# Side-chain changes in a minibinder against an Rpn family nuclease

The starting design was a 63-residue minibinder that laid two helices against an Rpn family recombination-promoting nuclease/putative transposase from Negativicutes. Nothing was measured in the laboratory: structures were predicted, and each effect was judged from the computed interface.

Target sequence, possibly a single domain: MKEQLTANEIRYRTYFPELTENNFNPMNDVLFKFIFGRPERKLITIDFLNAIAAEDLGHPITDIVFTPTENVPDSHDEKLTRLDVACTLDTGEQVDIEVQIVNQKNMQRRTMCYWARLYLLSLPPGGAYQDLKPCITINLLRFNLLPQEEAHSMWSIYNAKTGDRLNKDLVFHFLEIPKYTKLPKKQSVT

Starting design: GKLTKEDKIEIALNKAAIQGLKEQIEETKQNDDMSEDQKAARIALLKLYIEQFAAEIEQLYNQ

Predicted starting complex, target first:
């Protein structure tokens, strides 16, 4: 059964034969090419981090400092097309934003490794453990990871019996982008 | 309005998408490998997607 086209869709298909053949997806193309870590994007990055993390932090994020990501020596996984953004919040917390296009089925362990690496970076040689900074990893996923319907999930460390939270030093956020694209069936553009 | 946490995240994602689309429009204007007709066609498509994301933001605020 052919889908009914609007006049605008007919016009755009006439002008964009190559783009329609490639199934242009603006959310995927934009978010996974967009690098939050550039200085000209600081305000949008703060807005994004506030939407995800401010409630759990217990305070708004008012400023960030982008951390240059180190060039990690080539690993077998460095050929994955992901974009890394690291920053420090005005209150001292560390944030890592990881973009994952391909599901390698090891995502939970990878985020734990990213967290552990970043957490230990906040402890200088000879430093006291009280100098450790909370570390928040945010994973933007082009694929579904978890069985629940919610696109956003937050994970931390809790007492198994009481539900009491140990501290805020470990926080994982998963944003499963396909779950945000539960738009109504393709609408006519007028 | 009464925005849920999920609504606020979705708004932030749409704002980031709009910013990226605006950047793609500027890149298209500067692309010497495209004809003026190709530039105009791509820019019109990118603007349509900006309007779609902006409408979704407005819809979330009107809940």
């Amino acid at each position: 059964m052919k889908e009914q086209l609007t006049a605008n869709e007919i016009r755009y298909r006439t002008y964009f034969p190559e783009l329609t053949e490639n199934n242009f997806n603006p959310m995927n193309d934009v978010l996974f090419k967009f690098i939050f870590g550039r200085p000209e994007r600081k305000l949008i990055t703060i807005d994004f981090l506030n939407a995800i993390a401010a409630e759990d932090l217990g305070h708004p994020i008012t400023d960030i400092v982008f951390t240059p990501t180190e060039n990690v020596p080539d690993s077998h996984d460095e050929k994955l097309t992901r974009l890394d953004v690291a920053c420090t919040l005005d209150t001292g917390e560390q944030v890592d934003i990881e973009v994952q296009i391909v599901n390698q089925k090891n995502m939970q362990r990878r985020t734990m490794c990213y967290w552990a690496r970043l957490y230990l970076l906040s402890l200088p040689p000879g430093g006291a453990y009280q100098d450790l900074k909370p570390c928040i990893t945010i994973n933007l996923l082009r694929f579904n990871l978890l069985p629940q319907e919610e696109a956003h999930s937050m994970w931390s460390i809790y007492n198994a019996k009481t539900g009491d939270r140990l501290n805020k030093d470990l926080v994982f956020h998963f944003l499963e982008i396909p779950k945000y694209t539960k738009l109504p069936k393709k609408q006519s553009v007028t | 309005g009464k925005l849920t946490k999920e609504d606020k995240i979705e708004i932030a994602l749409n704002k980031a998408a709009i910013q990226g689309l605006k950047e793609q429009i500027e890149e298209t204007k500067q692309n010497d490998d495209m004809s003026e007709d190709q530039k105009a066609a791509r820019i019109a498509l990118l603007k349509l997607y900006i309007e779609q994301f902006a409408a979704e933001i407005e819809q979330l605020y009107n809940q």

On the binder's first helix, Ile9 packed against target Ala51, Ile52, His152, Leu175 and Tyr180, while Leu13 met target Leu31, Phe48, Ile177 and Tyr180. Binder Lys5 and Glu23 flanked this largely hydrophobic stretch, forming salt bridges with target Glu55 and Arg41, respectively. On the second helix, Tyr49 and Phe53 lay around target Pro26. Each design was made from, and compared with, the best one so far, called the template.

## K5S

K5S was predicted to be neutral and was not kept. Binder Lys5 had paired with target Glu55, packed against His152 and hydrogen-bonded to the Ile52 backbone. Serine made only a hydrogen bond to Glu55, suggesting that the salt bridge was dispensable.

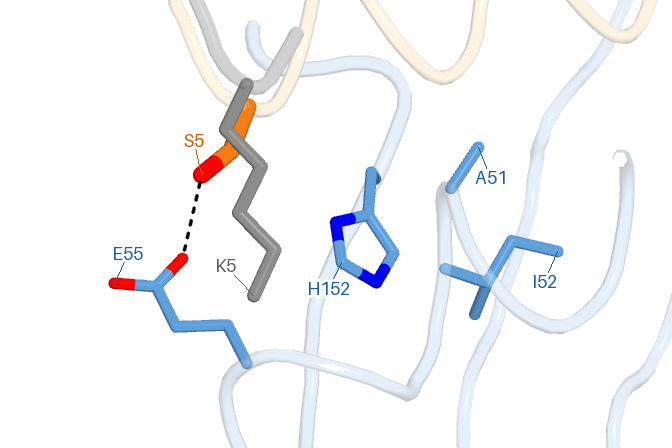
K5S, with the old side chain in gray, the new one in orange, and target Ala51, Ile52, Glu55 and His152 in blue. Only one of the repeated predictions is pictured each time, with dashes for its possible hydrogen bonds; some don't hold up in repeat predictions, and the text doesn't count them.

## I9R + R42K

I9R + R42K was predicted to weaken binding. The complex could not be modelled reliably, so its contacts were unknown. A charge in the largely nonpolar pocket of binder Ile9 seemed the likelier cause, since Arg42 had only grazed target Phe16 and Leu19, but neither change was isolated.

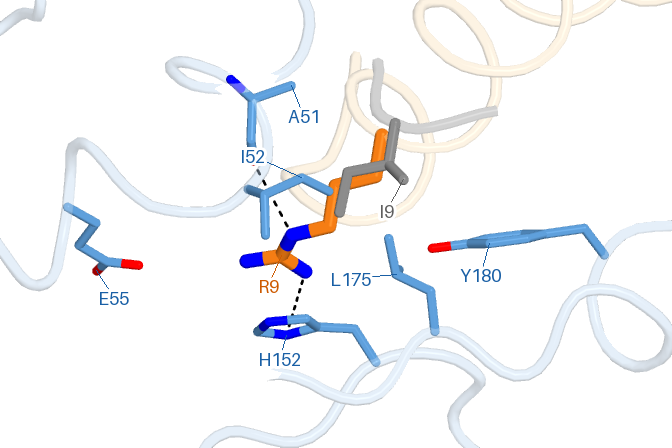
I9R among target Ile52, Glu55, His152, Leu175 and Tyr180.

## L13K + F53D

The pair L13K + F53D was predicted to be strongly deleterious, and no dependable pose emerged. Binder Leu13 had faced the hydrophobic cluster around target Phe48, and binder Phe53 had covered target Pro26 and Met27. Burying a charge is costly because it must shed water, a penalty that may have applied at either site.

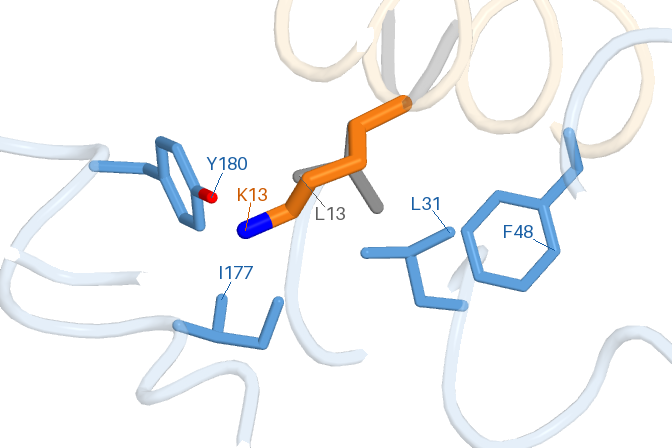
L13K, laid onto the earlier design's pose, with target Leu31, Phe48, Ile177 and Tyr180.

## I9M + A17V + Y49A

For I9M + A17V + Y49A, binding was predicted to weaken greatly, and the binder's placement was uncertain. Alanine removed the ring that had rested on target Phe24 and Pro26, methionine replaced a branched pocket residue with a flexible one, and valine added bulk near target Met27 and Val30. Any of these could have contributed.

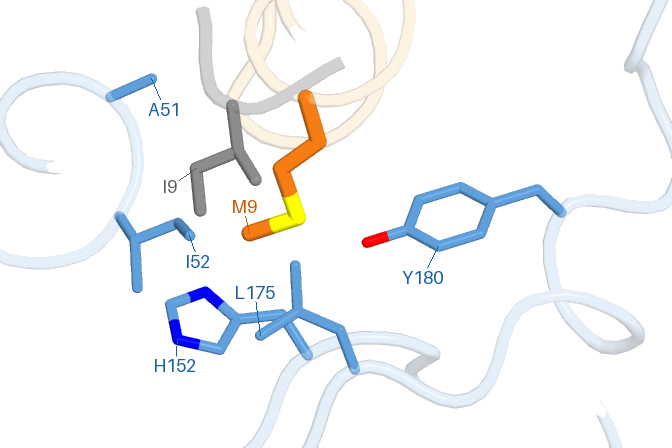
I9M beside target Ala51, Ile52, His152, Leu175 and Tyr180.

## I9Q + Y49L

I9Q + Y49L was predicted to be deleterious. With no trustworthy structure, the cause could only be inferred: glutamine brought a polar amide to the position facing target Ile52 and Leu175, while leucine lacked the flat ring that had lain against target Pro26.

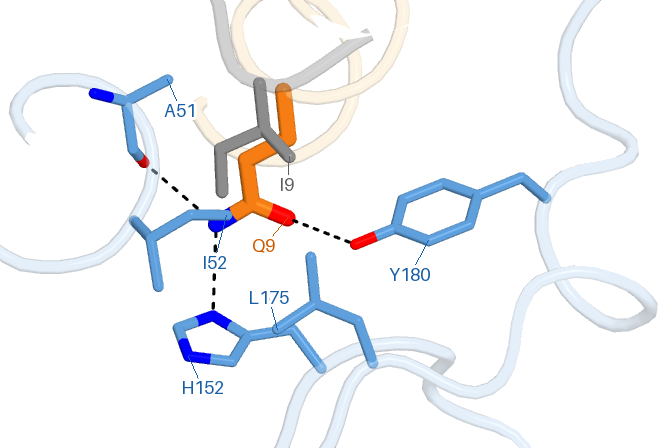
I9Q with target Ile52, His152, Leu175 and Tyr180.

## F53Y

F53Y left predicted binding about the same, and the starting design remained the template. The ring kept target Met27 and exchanged Pro26 for Leu183. This site appeared to tolerate an added hydroxyl without profiting from it.

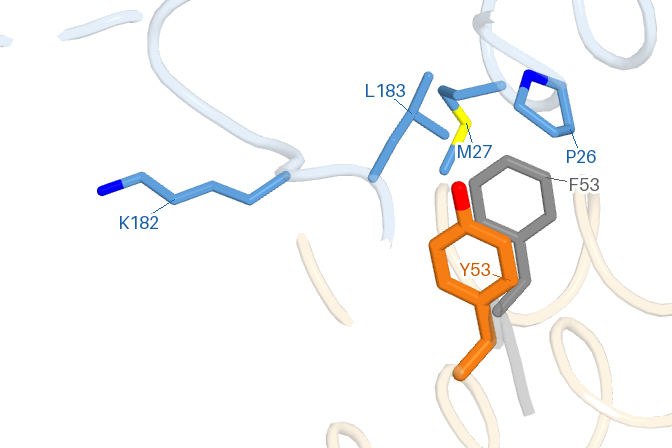
F53Y near target Pro26, Met27, Lys182 and Leu183.

## L13Y + L45V + E56M

Together, L13Y + L45V + E56M were predicted to weaken binding, and the resulting pose was unreliable. Binder Leu45 had only brushed target Tyr12, and binder Glu56 had no stable partner. Suspicion therefore fell on the larger, more polar tyrosine at position 13, although it was not tested alone.

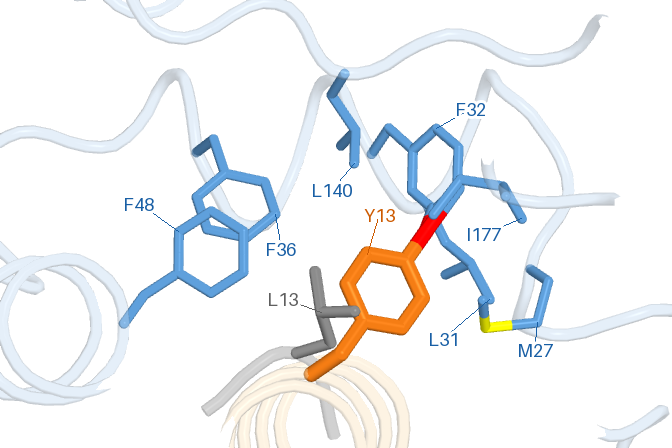
L13Y among target Met27, Leu31, Phe36, Phe48 and Ile177.

## K5Q + E56R

K5Q + E56R was predicted to be beneficial and became the template. Binder Gln5 retained the hydrogen bond to the backbone of target Ile52 but gave up Glu55 and His152. Position 56 made no lasting contact before or after its charge was reversed. The contacts did not explain the gain, and neither change could be credited alone.

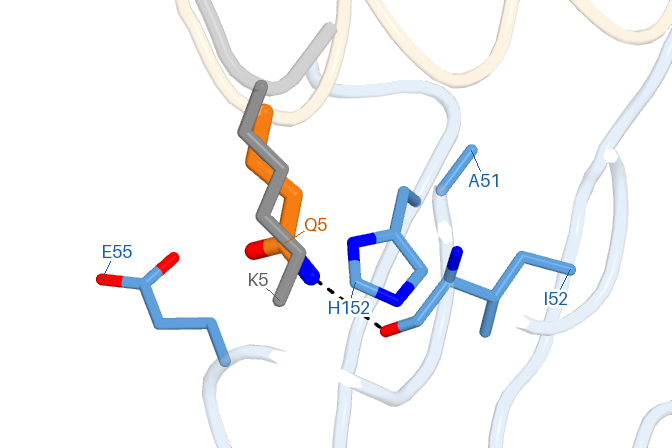
K5Q beside target Ala51, Ile52, Glu55 and His152.

## G20A

The predicted effect of G20A was neutral, so the template stood. Binder Gly20 had scarcely reached target Val30 and Phe34. The added methyl group packed against Phe34, apparently too small a gain to register here.

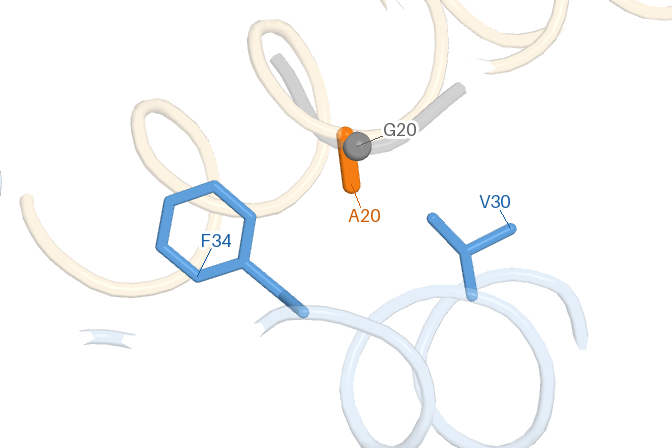
G20A facing target Val30 and Phe34.

## L48M + F53I

L48M + F53I was also predicted to be neutral and was set aside. Binder position 48 traded packing against target Leu5 for a glancing contact with Glu9, while binder Ile53 held target Pro26 but lost Met27. An aromatic ring thus seemed unnecessary at position 53.

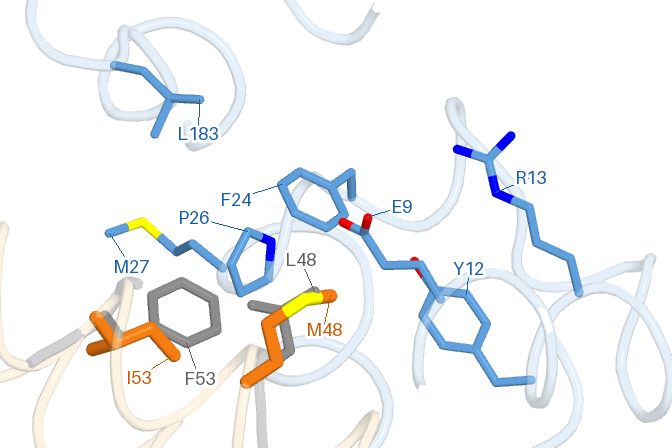
F53I and L48M with target Glu9, Tyr12, Pro26 and Met27.

## A41H + Y49I + R56Y

A41H + Y49I + R56Y was predicted to be deleterious. Binder position 41 lost its packing on target Tyr12, position 49 left target Phe24 and Pro26 to skim Tyr12, and position 56 stayed unengaged. The binder shifted, gaining polar contacts on its first helix but losing the salt bridge from its Asp37 to target Arg11. Poorer seating of the second helix was a plausible cause.

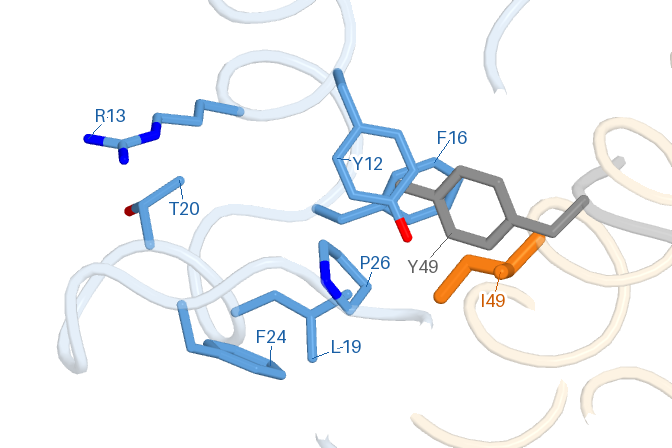
Y49I near target Tyr12, Phe16, Phe24 and Pro26.

## L13Y + A16L + R56F

Weaker binding was predicted for L13Y + A16L + R56F. Binder Tyr13 met target Met27 and Ile177 in place of Leu31, Phe48 and Tyr180. Binder Leu16 lost target Phe34 but kept Phe36 and added Ile35, Ile44 and Phe48, while position 56 again found no partner. The losses at position 13 may have outweighed the extra packing at 16.

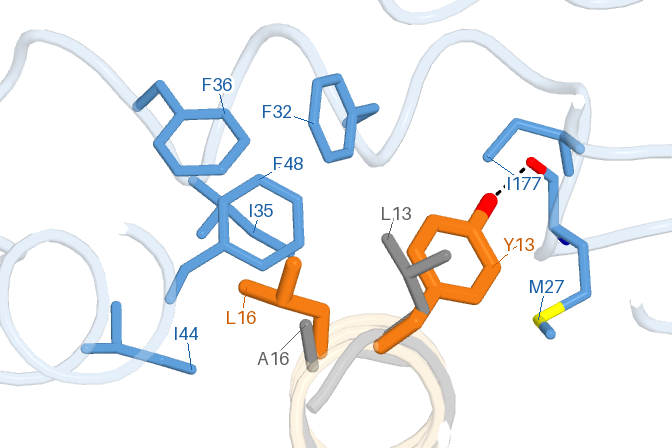
L13Y and A16L among target Met27, Ile35, Phe36, Ile44, Phe48 and Ile177.

## A44Y

A44Y was predicted to be neutral and was not carried forward. Tyrosine reached target Glu9 and Tyr12, where alanine had made no consistent contact. Extra packing in this region seemed to count for little.

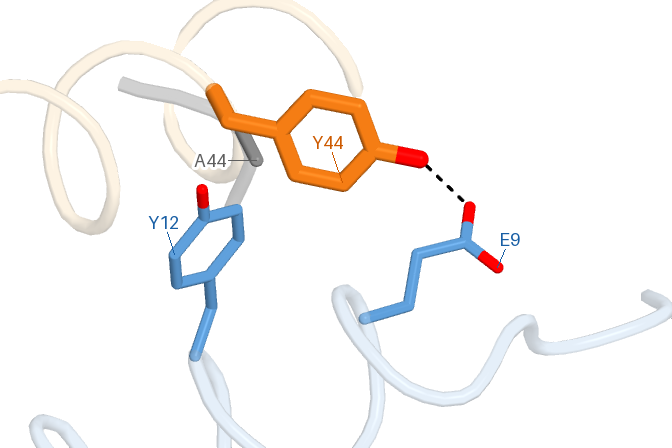
A44Y alongside target Glu9 and Tyr12.

## Y49M + R56W

Y49M + R56W was predicted to weaken binding. Binder Met49 retained target Pro26 but lost Phe24, and binder Trp56 only grazed target Lys185. As in earlier designs, losing Tyr49 accompanied a poorer result, suggesting that its ring mattered, although removal of Arg56 could also have contributed.

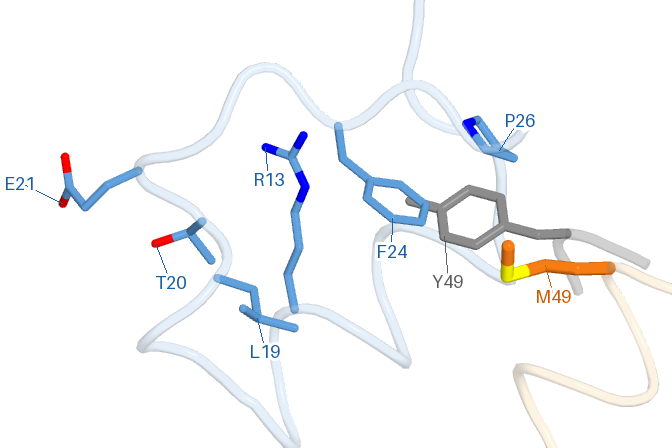
Y49M with target Leu19, Thr20, Phe24 and Pro26.

## A16I

A16I was predicted to strengthen binding and was adopted into the template. Binder Ala16 had touched target Phe34 and Phe36; isoleucine kept both and extended to Ile44 and Phe48. The branched side chain probably filled hydrophobic space that alanine had left empty. Binder Leu45 and Leu48 also gained packing against target Glu9.

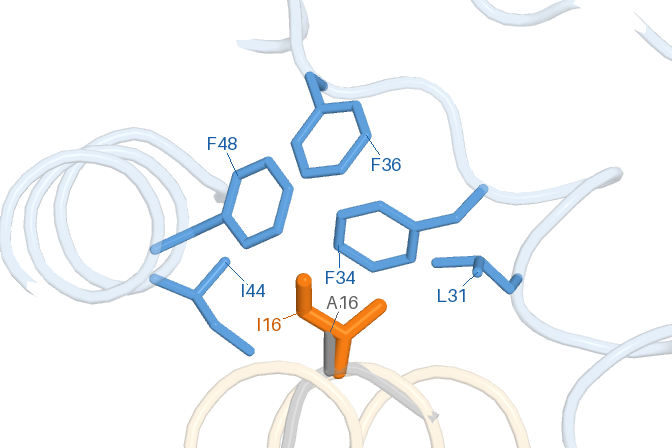
A16I among target Leu31, Phe34, Phe36, Ile44 and Phe48.

## G20A + L21A + D37E

The combination G20A + L21A + D37E was predicted to be beneficial, and all three changes were kept. Binder Ala20 packed against target Val30 and Phe34, while binder Ala21 largely withdrew from Val30. Binder Gln24 now packed on that valine and hydrogen-bonded to its backbone. Glu37 lost the aspartate's links to target Arg11 and Tyr15. Because G20A alone had been neutral on an earlier template, the gain may have reflected joint repacking around Val30.

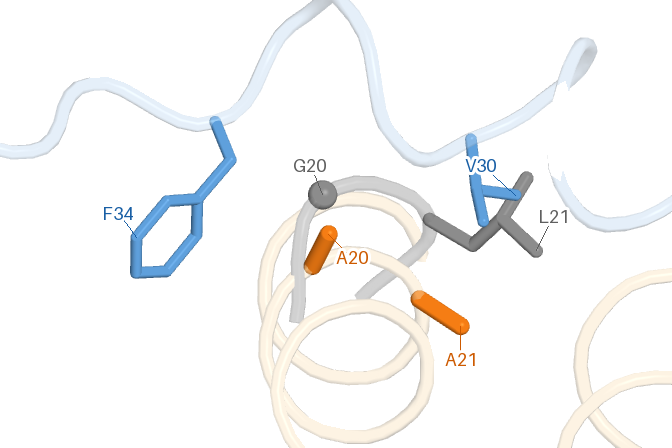
G20A and L21A beside target Val30 and Phe34.

## I9N + E10D

I9N + E10D was predicted to be deleterious and was discarded. Binder Asn9 hydrogen-bonded to target His152 and Tyr180 but lost Ala51, while position 10 stayed against Tyr180. Nearby hydrogen bonds to the target backbone rearranged, and binder Leu13 lost target Phe48. The new polar contacts apparently could not replace the fit of isoleucine.

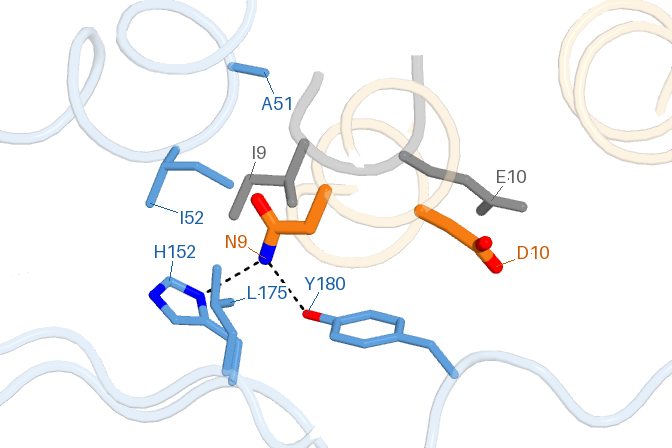
I9N and E10D with target Ala51, Ile52, His152, Leu175 and Tyr180.

## K5Q + A16I + G20A + L21A + D37E + E56R

The best design overall carried these six changes and was predicted to bind far better than the starting design, with a confidently modelled interface.

Final sequence: GKLTQEDKIEIALNKIAIQAAKEQIEETKQNDDMSEEQKAARIALLKLYIEQFAARIEQLYNQ

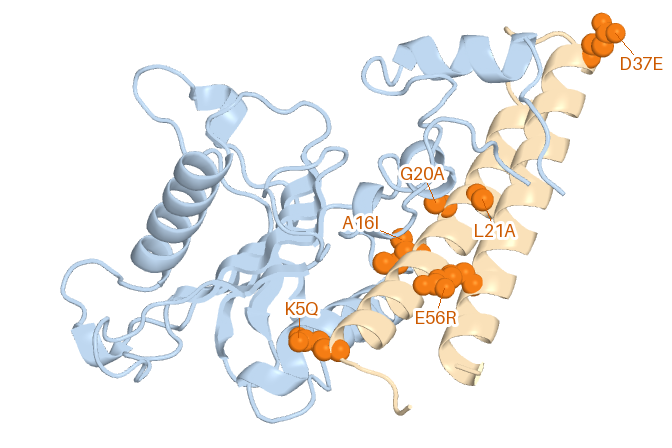
The final complex, with the target in pale blue, the binder in pale orange and side chains that differ from the start as orange spheres.

The predictions favored a hydrophobic ridge along the binder's first helix: Ile9 against target Ile52 and Leu175, Leu13 against target Phe48 and Ile177, and Ile16 against target Phe34, Phe36, Ile44 and Phe48. Of these, only Ile16 was supported by a change made alone. Further along, alanines at binder positions 20 and 21, introduced with Glu37, suited the surface around target Val30. At the ends of the ridge, binder Gln5 hydrogen-bonded to the target backbone and binder Glu23 paired with target Arg41.

On the second helix, the predictions favored Tyr49, which finally packed against target Pro26 and Val30 and hydrogen-bonded to Asp29. Binder position 53 accepted phenylalanine, tyrosine or isoleucine, and Arg56 was favored alongside Gln5 without an evident contact. The changes to avoid, each seen only in combination with others, were charged, polar or methionine side chains at position 9, lysine or tyrosine at 13, aspartate at 53, and loss of the aromatic ring at 49.